Editing a minibinder against FixJ

The starting design is a helical minibinder of 89 residues that rests its first, third and fourth helices against a mostly helical patch of its target, the two-component nitrogen fixation transcriptional regulator FixJ from Pelagibacterium.

Target sequence: MTNDFLIHIVDDEEPVRQSLAFLLAASGWRSRKYASATEFLATAEDLEDACLITDLKMSEMNGIDLLRRLRKNGHALPVIVVTGHGDIMAAVDAMKAGASDFIEKPFSEEVMLATLTRVCNAAQEENQARHQRQAAREKLESLSARETQVLEGIINGLPNKAIARNLGLSPRTVEVYRATIMTKMHAHSLAELVRMTVQGSDQYPTPDQSGHTEIK

Starting binder sequence: SEEARERRKLLREAAKAFREFLKKNEDKIKSLKDFRKLVKEFRKEYKKIHGDPKANDEANAILDFLEDNLAGMSDEKFLEFLEAYLQFV

Predicted structure:
Amino acid sequence: MTNDFLIHIVDDEEPVRQSLAFLLAASGWRSRKYASATEFLATAEDLEDACLITDLKMSEMNGIDLLRRLRKNGHALPVIVVTGHGDIMAAVDAMKAGASDFIEKPFSEEVMLATLTRVCNAAQEENQARHQRQAAREKLESLSARETQVLEGIINGLPNKAIARNLGLSPRTVEVYRATIMTKMHAHSLAELVRMTVQGSDQYPTPDQSGHTEIK
Amino acid sequence: SEEARERRKLLREAAKAFREFLKKNEDKIKSLKDFRKLVKEFRKEYKKIHGDPKANDEANAILDFLEDNLAGMSDEKFLEFLEAYLQFV
Repeated sequence: MTNDFLIHIVDDEEPVRQSLAFLLAASGWRSRKYASATEFLATAEDLEDACLITDLKMSEMNGIDLLRRLRKNGHALPVIVVTGHGDIMAAVDAMKAGASDFIEKPFSEEVMLATLTRVCNAAQEENQARHQRQAAREKLESLSARETQVLEGIINGLPNKAIARNLGLSPRTVEVYRATIMTKMHAHSLAELVRMTVQGSDQYPTPDQSGHTEIK
Repeated sequence: SEEARERRKLLREAAKAFREFLKKNEDKIKSLKDFRKLVKEFRKEYKKIHGDPKANDEANAILDFLEDNLAGMSDEKFLEFLEAYLQFV
């Protein structure tokens, strides 16, 4: 449910800013308004689970410059750029700079609300995936050095005997380590353990949709 | 939630009715003062049509929000707002 997203509105024309805020409020979206890109950069908070709607042409800093500043500063929030009629090159530039979409003036209520819904839903899914990756990483970091070595063997598909030989342990000791790893990772199957390890580690490529992995 | 979905639906219905009412009366709106008179008229008419307190609560909430955001606006800027708002048909 994306109605919890905060919509930031940057437009240097007060009547337009107010009309858009009213449109959003009437549809159940919360918003905050800013008269300039500079004001937004200086004062804005709550950029997680948020979306920015910015006019393209503004007197001090334009919408593409604002977008580039946000990306340079590490903000991934979706940005929708509102463009004037016939400004296709500006729309292309906005998309190349990392805008989530653009909307050409004049626009209908339906176009704005559909774009917001789509863009915010996609951002929510990406935020959730990022949180899952971070949780997996934190679990991996809780493992001891020896546990990590055993896990590497598991992921490379080595049987307990081979892991034991490689680490100078008995196979029984490797079994104890495997059980401990499963417990610390909250993994309920080998497949789950492998997925979490790949998800939380920088050392392994992300599996493609066909299920191919480079582990074995 | 189901309650939040119903509230959003009632809000959108009220906002649509209000926009249609403003379009019907566009010729009468030359100032923020004229607009406020029409908002008062709309609140009365909407209440007569809708016996549901929840529908009237949402209508009044969005109209209160709107009037708050227009407070202090010059007649010139208000008319610019009105033009922009009515294009969201």

All structures and outcomes here come from computational prediction, and none has been confirmed by experiment.

The binder's I62, F65 and L66 in helix 3, together with Y85 in helix 4, gather around target F22. Also in helix 4, F81 lies over target P15, Q18 and S19, while F88 reaches target S19, L23 and F107. Helix 1 sets L11 against target A26. Salt bridges join binder R19 to target E109 and binder K77 to target E14. This design is the initial baseline, and each new design is made from, and compared with, the best one so far.

The first edit, F81L, replaces the helix 4 ring that covers target P15, Q18 and S19. The design ranks worse and is set aside. It has no reliable placement on the target, so the new contacts are unknown. Leucine is still hydrophobic, but it may cover this stretch of helix less fully than a broad, flat ring.

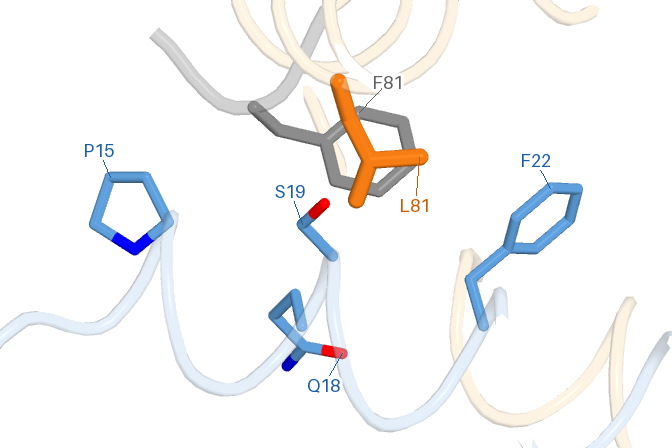
The F81L edit beside target P15, Q18, S19 and F22, with the old side chain in gray, the new one in orange and target residues in blue. Throughout, dashed lines are the polar contacts of just the one model drawn; the text goes by what most predictions agree on, which may be fewer bonds.

Next door, E80D shortens a glutamate that leans on target P15. This is predicted to diminish binding, and E80 stays. The modelled arrangement is too uncertain to read. Since aspartate keeps the charge, the loss of reach toward the proline is a plausible cause.

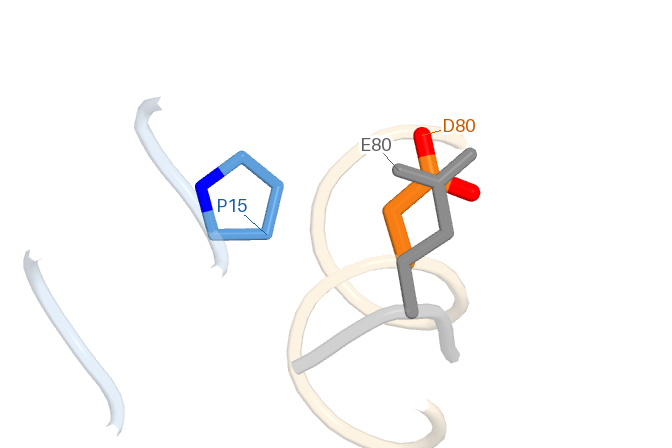
The E80D edit next to target P15.

In helix 3, F65L changes a residue lying against target F22 and A25. The design ranks better and becomes the baseline. The leucine only grazes A25, and binder N69 loses its hydrogen bond to target K33. These reduced contacts do not explain the gain.

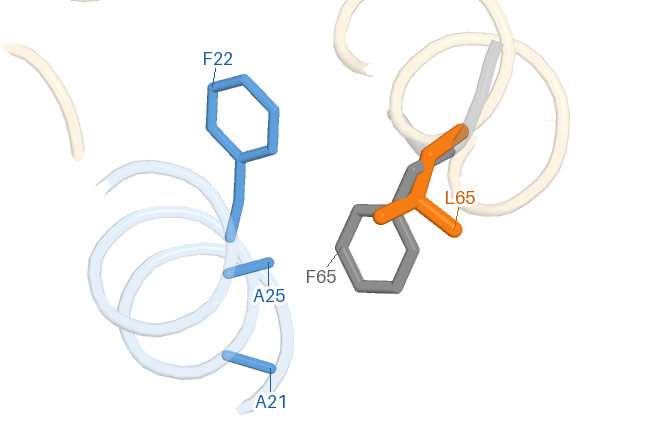
The F65L edit with target A21, F22 and A25.

K77E reverses the charge of a helix 4 lysine that, in this baseline, rests on target P15. The edit is predicted to be damaging and is dropped. No dependable pose emerges, but the lysine pairs with target E14 in the starting design, so a glutamate here may be repelled by that same acid.

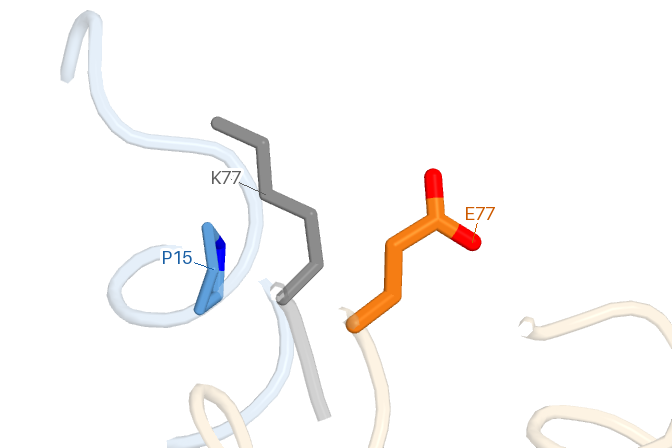
The K77E edit near target P15.

In helix 1, L11Y puts tyrosine where leucine meets target A26. The design ranks far worse, so L11 remains. The binder can no longer be placed with confidence. A small alanine lets a neighboring helix come close, and the space there may be too tight for a long, rigid ring.

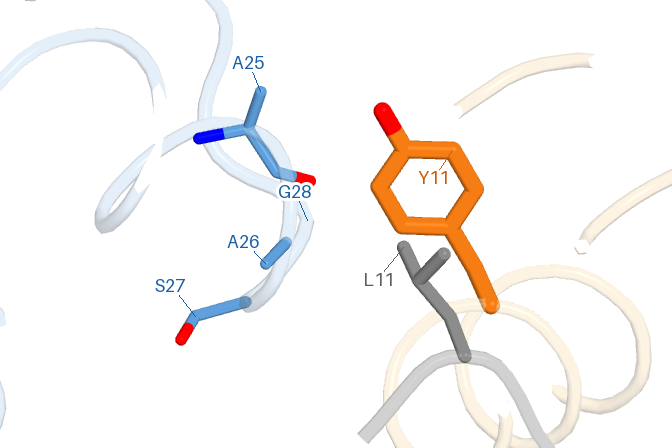
The L11Y edit facing target A25, A26, S27 and G28.

F81W enlarges the ring over target P15, Q18 and S19. It is predicted to diminish binding sharply, and the baseline stands. The new contacts are uncertain. With both the smaller leucine and the larger tryptophan falling short, this site seems to select for the size and shape of phenylalanine.

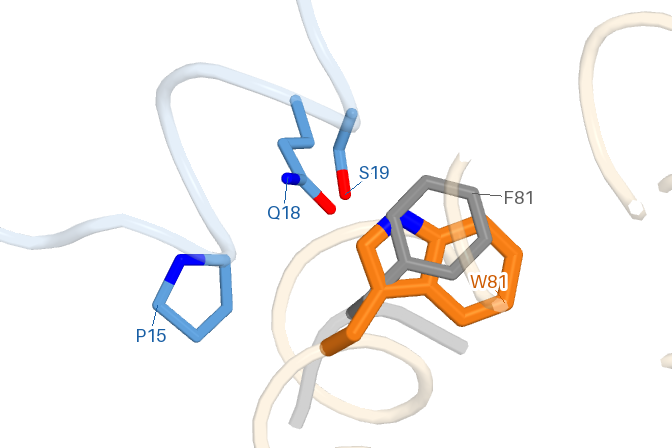
The F81W edit over target P15, Q18 and S19.

The next design combines R8A, L11I and Y85L. Binder R8 skims target N3, S27 and G28, while L11 sits on target A26 and Y85 on target F22. The ranking is about the same, and the edits are not kept. A8 brushes target T2, I11 and L85 keep their predecessors' partners, and binder R19 gains contact with target F22. Isoleucine probably fits because it resembles leucine in size and greasiness, although offsetting effects could hide within the group.

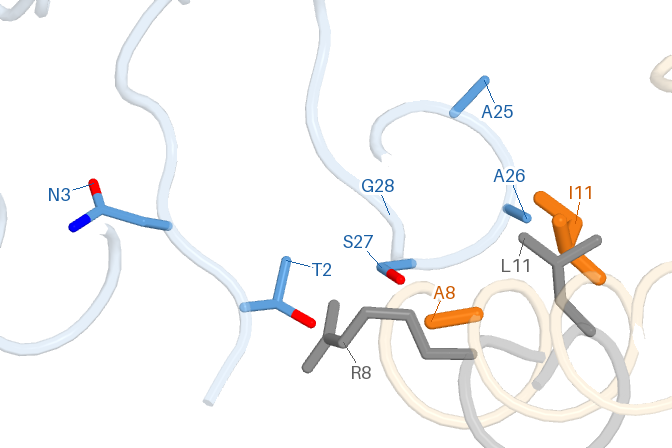
The L11I and R8A edits with target T2, N3, A25, A26, S27 and G28.

Another design brings together M73F, Q87S and V89D. Binder M73, in the loop before helix 4, lies against target E14 and Q18. Q87 lightly touches target P106 and F107, and the terminal V89 has no consistent partner. The combination is predicted to boost binding greatly, and all three edits enter the baseline. F73 keeps the methionine's partners, S87 skims target F107, D89 skims target S108, and binder F81 now also reaches target F22. A rigid ring at 73 may pack more firmly along the carbon portions of the E14 and Q18 side chains, and a more polar tail may suit the solvent. No single edit can be given the credit.

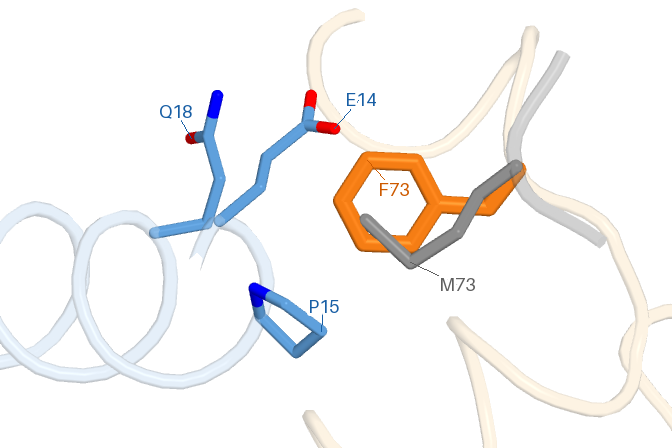
The M73F edit beside target E14, P15 and Q18.

E76A removes a charge in helix 4 from a position with no lasting target contact. The edit is predicted to be tolerated, with no clear gain, and is not carried forward. Alanine also stays clear of the target, which likely explains the indifference.

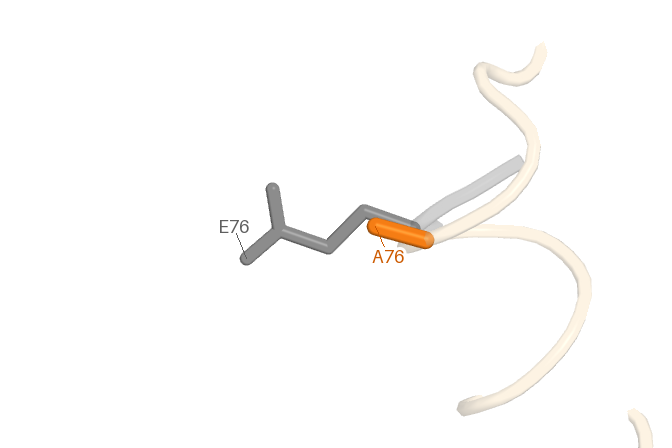
The E76A edit, with no target residue close enough to be drawn.

F73L, E80K and F88Y come next as a group. Binder F73 rests on target E14 and Q18, and E80 on target P15. F88 nestles among target S19, L20, L23, F107 and E109, with a hydrogen bond between its backbone and that of E109. The design ranks about level with the baseline, which is retained. L73 keeps only a light touch on its partners, and K80 still meets P15. Y88 preserves the ring's contacts and adds hydrogen bonds to target S19 and the backbone of L20. Those bonds may merely repay the cost of taking a hydroxyl out of water, or offset looser packing at 73. That lysine passes here at 80, where aspartate alone ranks worse, hints that length matters more than charge.

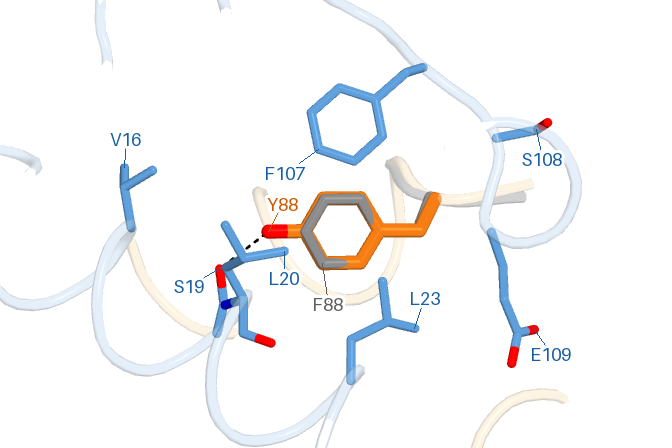
The F88Y edit among target V16, S19, L20, L23, F107, S108 and E109.

L11Y is now made on the current baseline, where the leucine still meets target A26. It is again predicted to be severely damaging and is discarded. The pose is once more unreliable. The repeat suggests a local problem, probably crowding, that the edits at the binder's other end do not relieve.

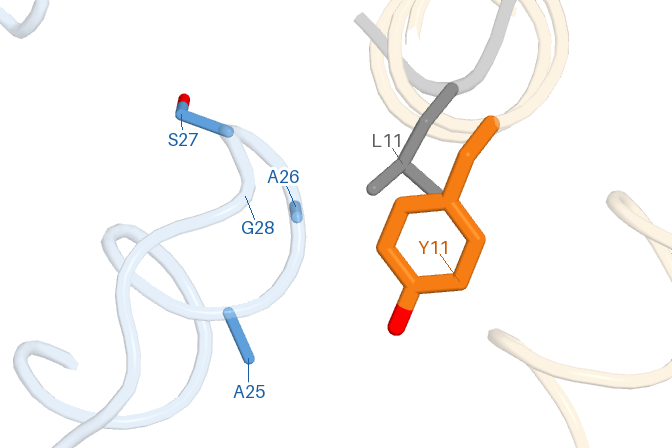
The L11Y edit alongside target A25, A26, S27 and G28.

L65Y returns a ring to the helix 3 position where leucine just grazes target A25. The ranking is essentially unchanged, and L65 stays. Tyrosine lies against target F22 and A25, and the hydrogen bond from binder N69 to target K33 reappears. A ring is evidently acceptable in this background, so the earlier gain from F65L cannot be read as a simple rule against bulk. The bond to K33 appears dispensable.

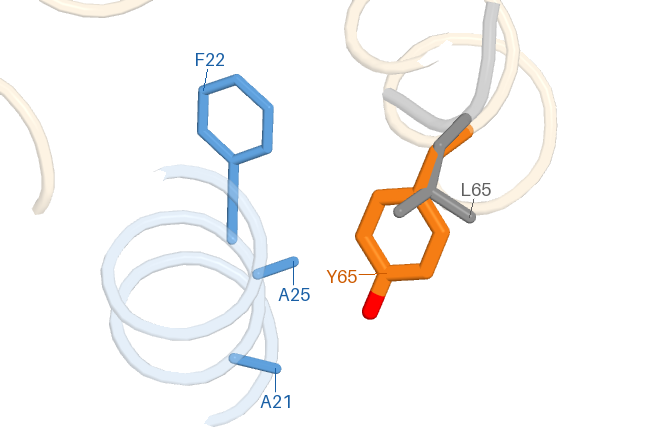
The L65Y edit with target A21, F22 and A25.

L66A trims the adjacent helix 3 residue, which touches target F22. The edit is predicted to be advantageous and joins the baseline. Alanine still reaches F22, binder L65 settles onto target F22 and A25, and binder N69 forms a backbone hydrogen bond with target Q18, while binder I62 loses contact with target A25. The smaller side chain probably lets helix 3 reseat around the target's ring.

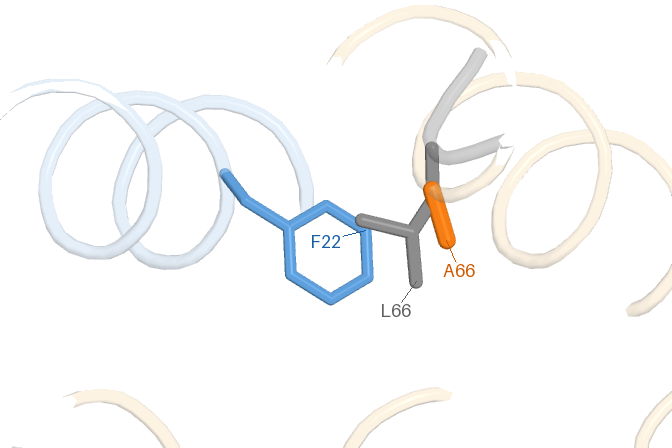
The L66A edit next to target F22.

R8Y replaces a helix 1 arginine that now only brushes target N3. Predicted binding hardly changes, and the edit is left behind. Tyrosine makes glancing contact with target N3 and S27, while binder L11 gains packing against S27 and binder R12 a hydrogen bond to it. Position 8 seems too peripheral to matter much.

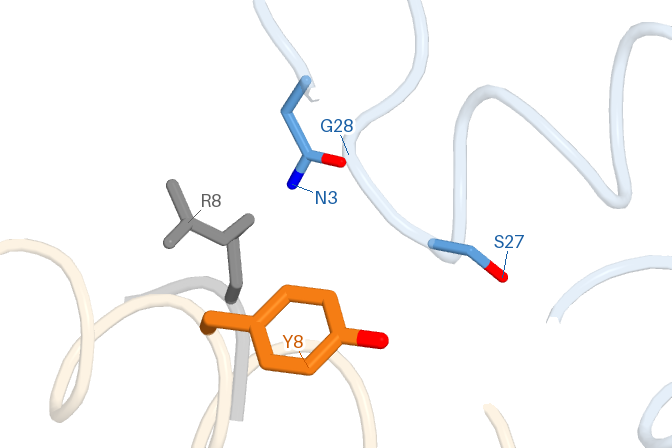
The R8Y edit near target N3, S27 and G28.

L11R, F73Y and F88L are made together. Binder L11 sits on target A26, F73 covers target E14, P15 and Q18, and F88 occupies the site formed by target S19, L20, L23, F107 and E109. The design ranks far worse and is not adopted. It yields no trustworthy pose. Arginine may bring unwanted length and charge to a snug site, leucine may underfill the space at 88, and the hydroxyl at 73 may lack a partner, but these effects cannot be separated.

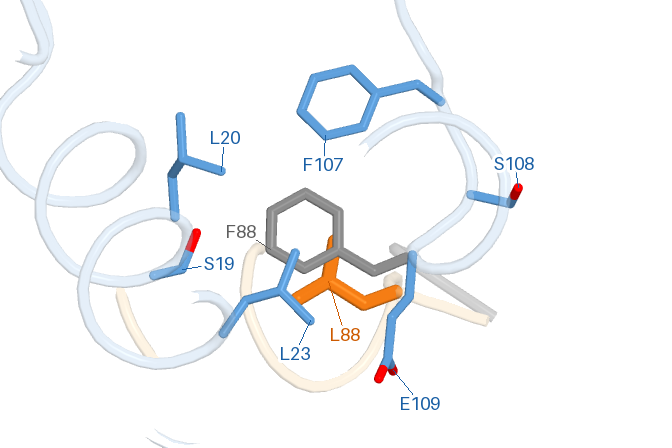
The F88L edit among target S19, L20, L23, F107, S108 and E109.

The best design overall is the baseline reached with L66A, which also carries F65L, M73F, Q87S and V89D. It ranks far better than the start, and its interface is predicted with confidence.

Final binder sequence: SEEARERRKLLREAAKAFREFLKKNEDKIKSLKDFRKLVKEFRKEYKKIHGDPKANDEANAILDLAEDNLAGFSDEKFLEFLEAYLSFD

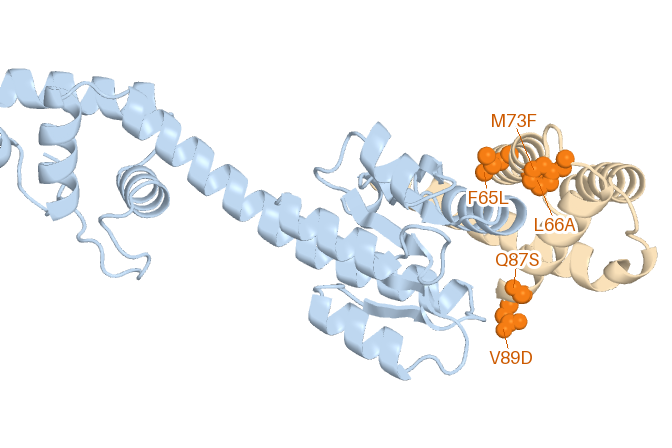
The whole final complex, with the target in pale blue, the binder in pale orange and the side chains that differ from the start as orange spheres.

The predictions favor a binder that fits hydrophobic side chains closely along the target helix running from E14 to S27. Target F22 is the hub, surrounded by binder F18, I62, L65, A66, F81 and Y85. Here alanine is preferred to leucine at 66, leucine or tyrosine serves at 65, and phenylalanine is favored at 81. Toward one end, binder position 11 calls for a medium aliphatic side chain against target A26. Toward the other, the best design lays F73 over target E14, P15 and Q18. It also seats F88 beside target L23 and F107, although edits at 73 and 88 are tested only in groups. Salt bridges from binder K77 to target E14 and from binder R19 to target E109 flank this packing.

The predictions argue against tyrosine at binder position 11, leucine or tryptophan at 81, glutamate at 77 and the short aspartate at 80. Designs with extra hydrogen bonds do not consistently rank better, so matching side-chain size to each site looks like the better guide.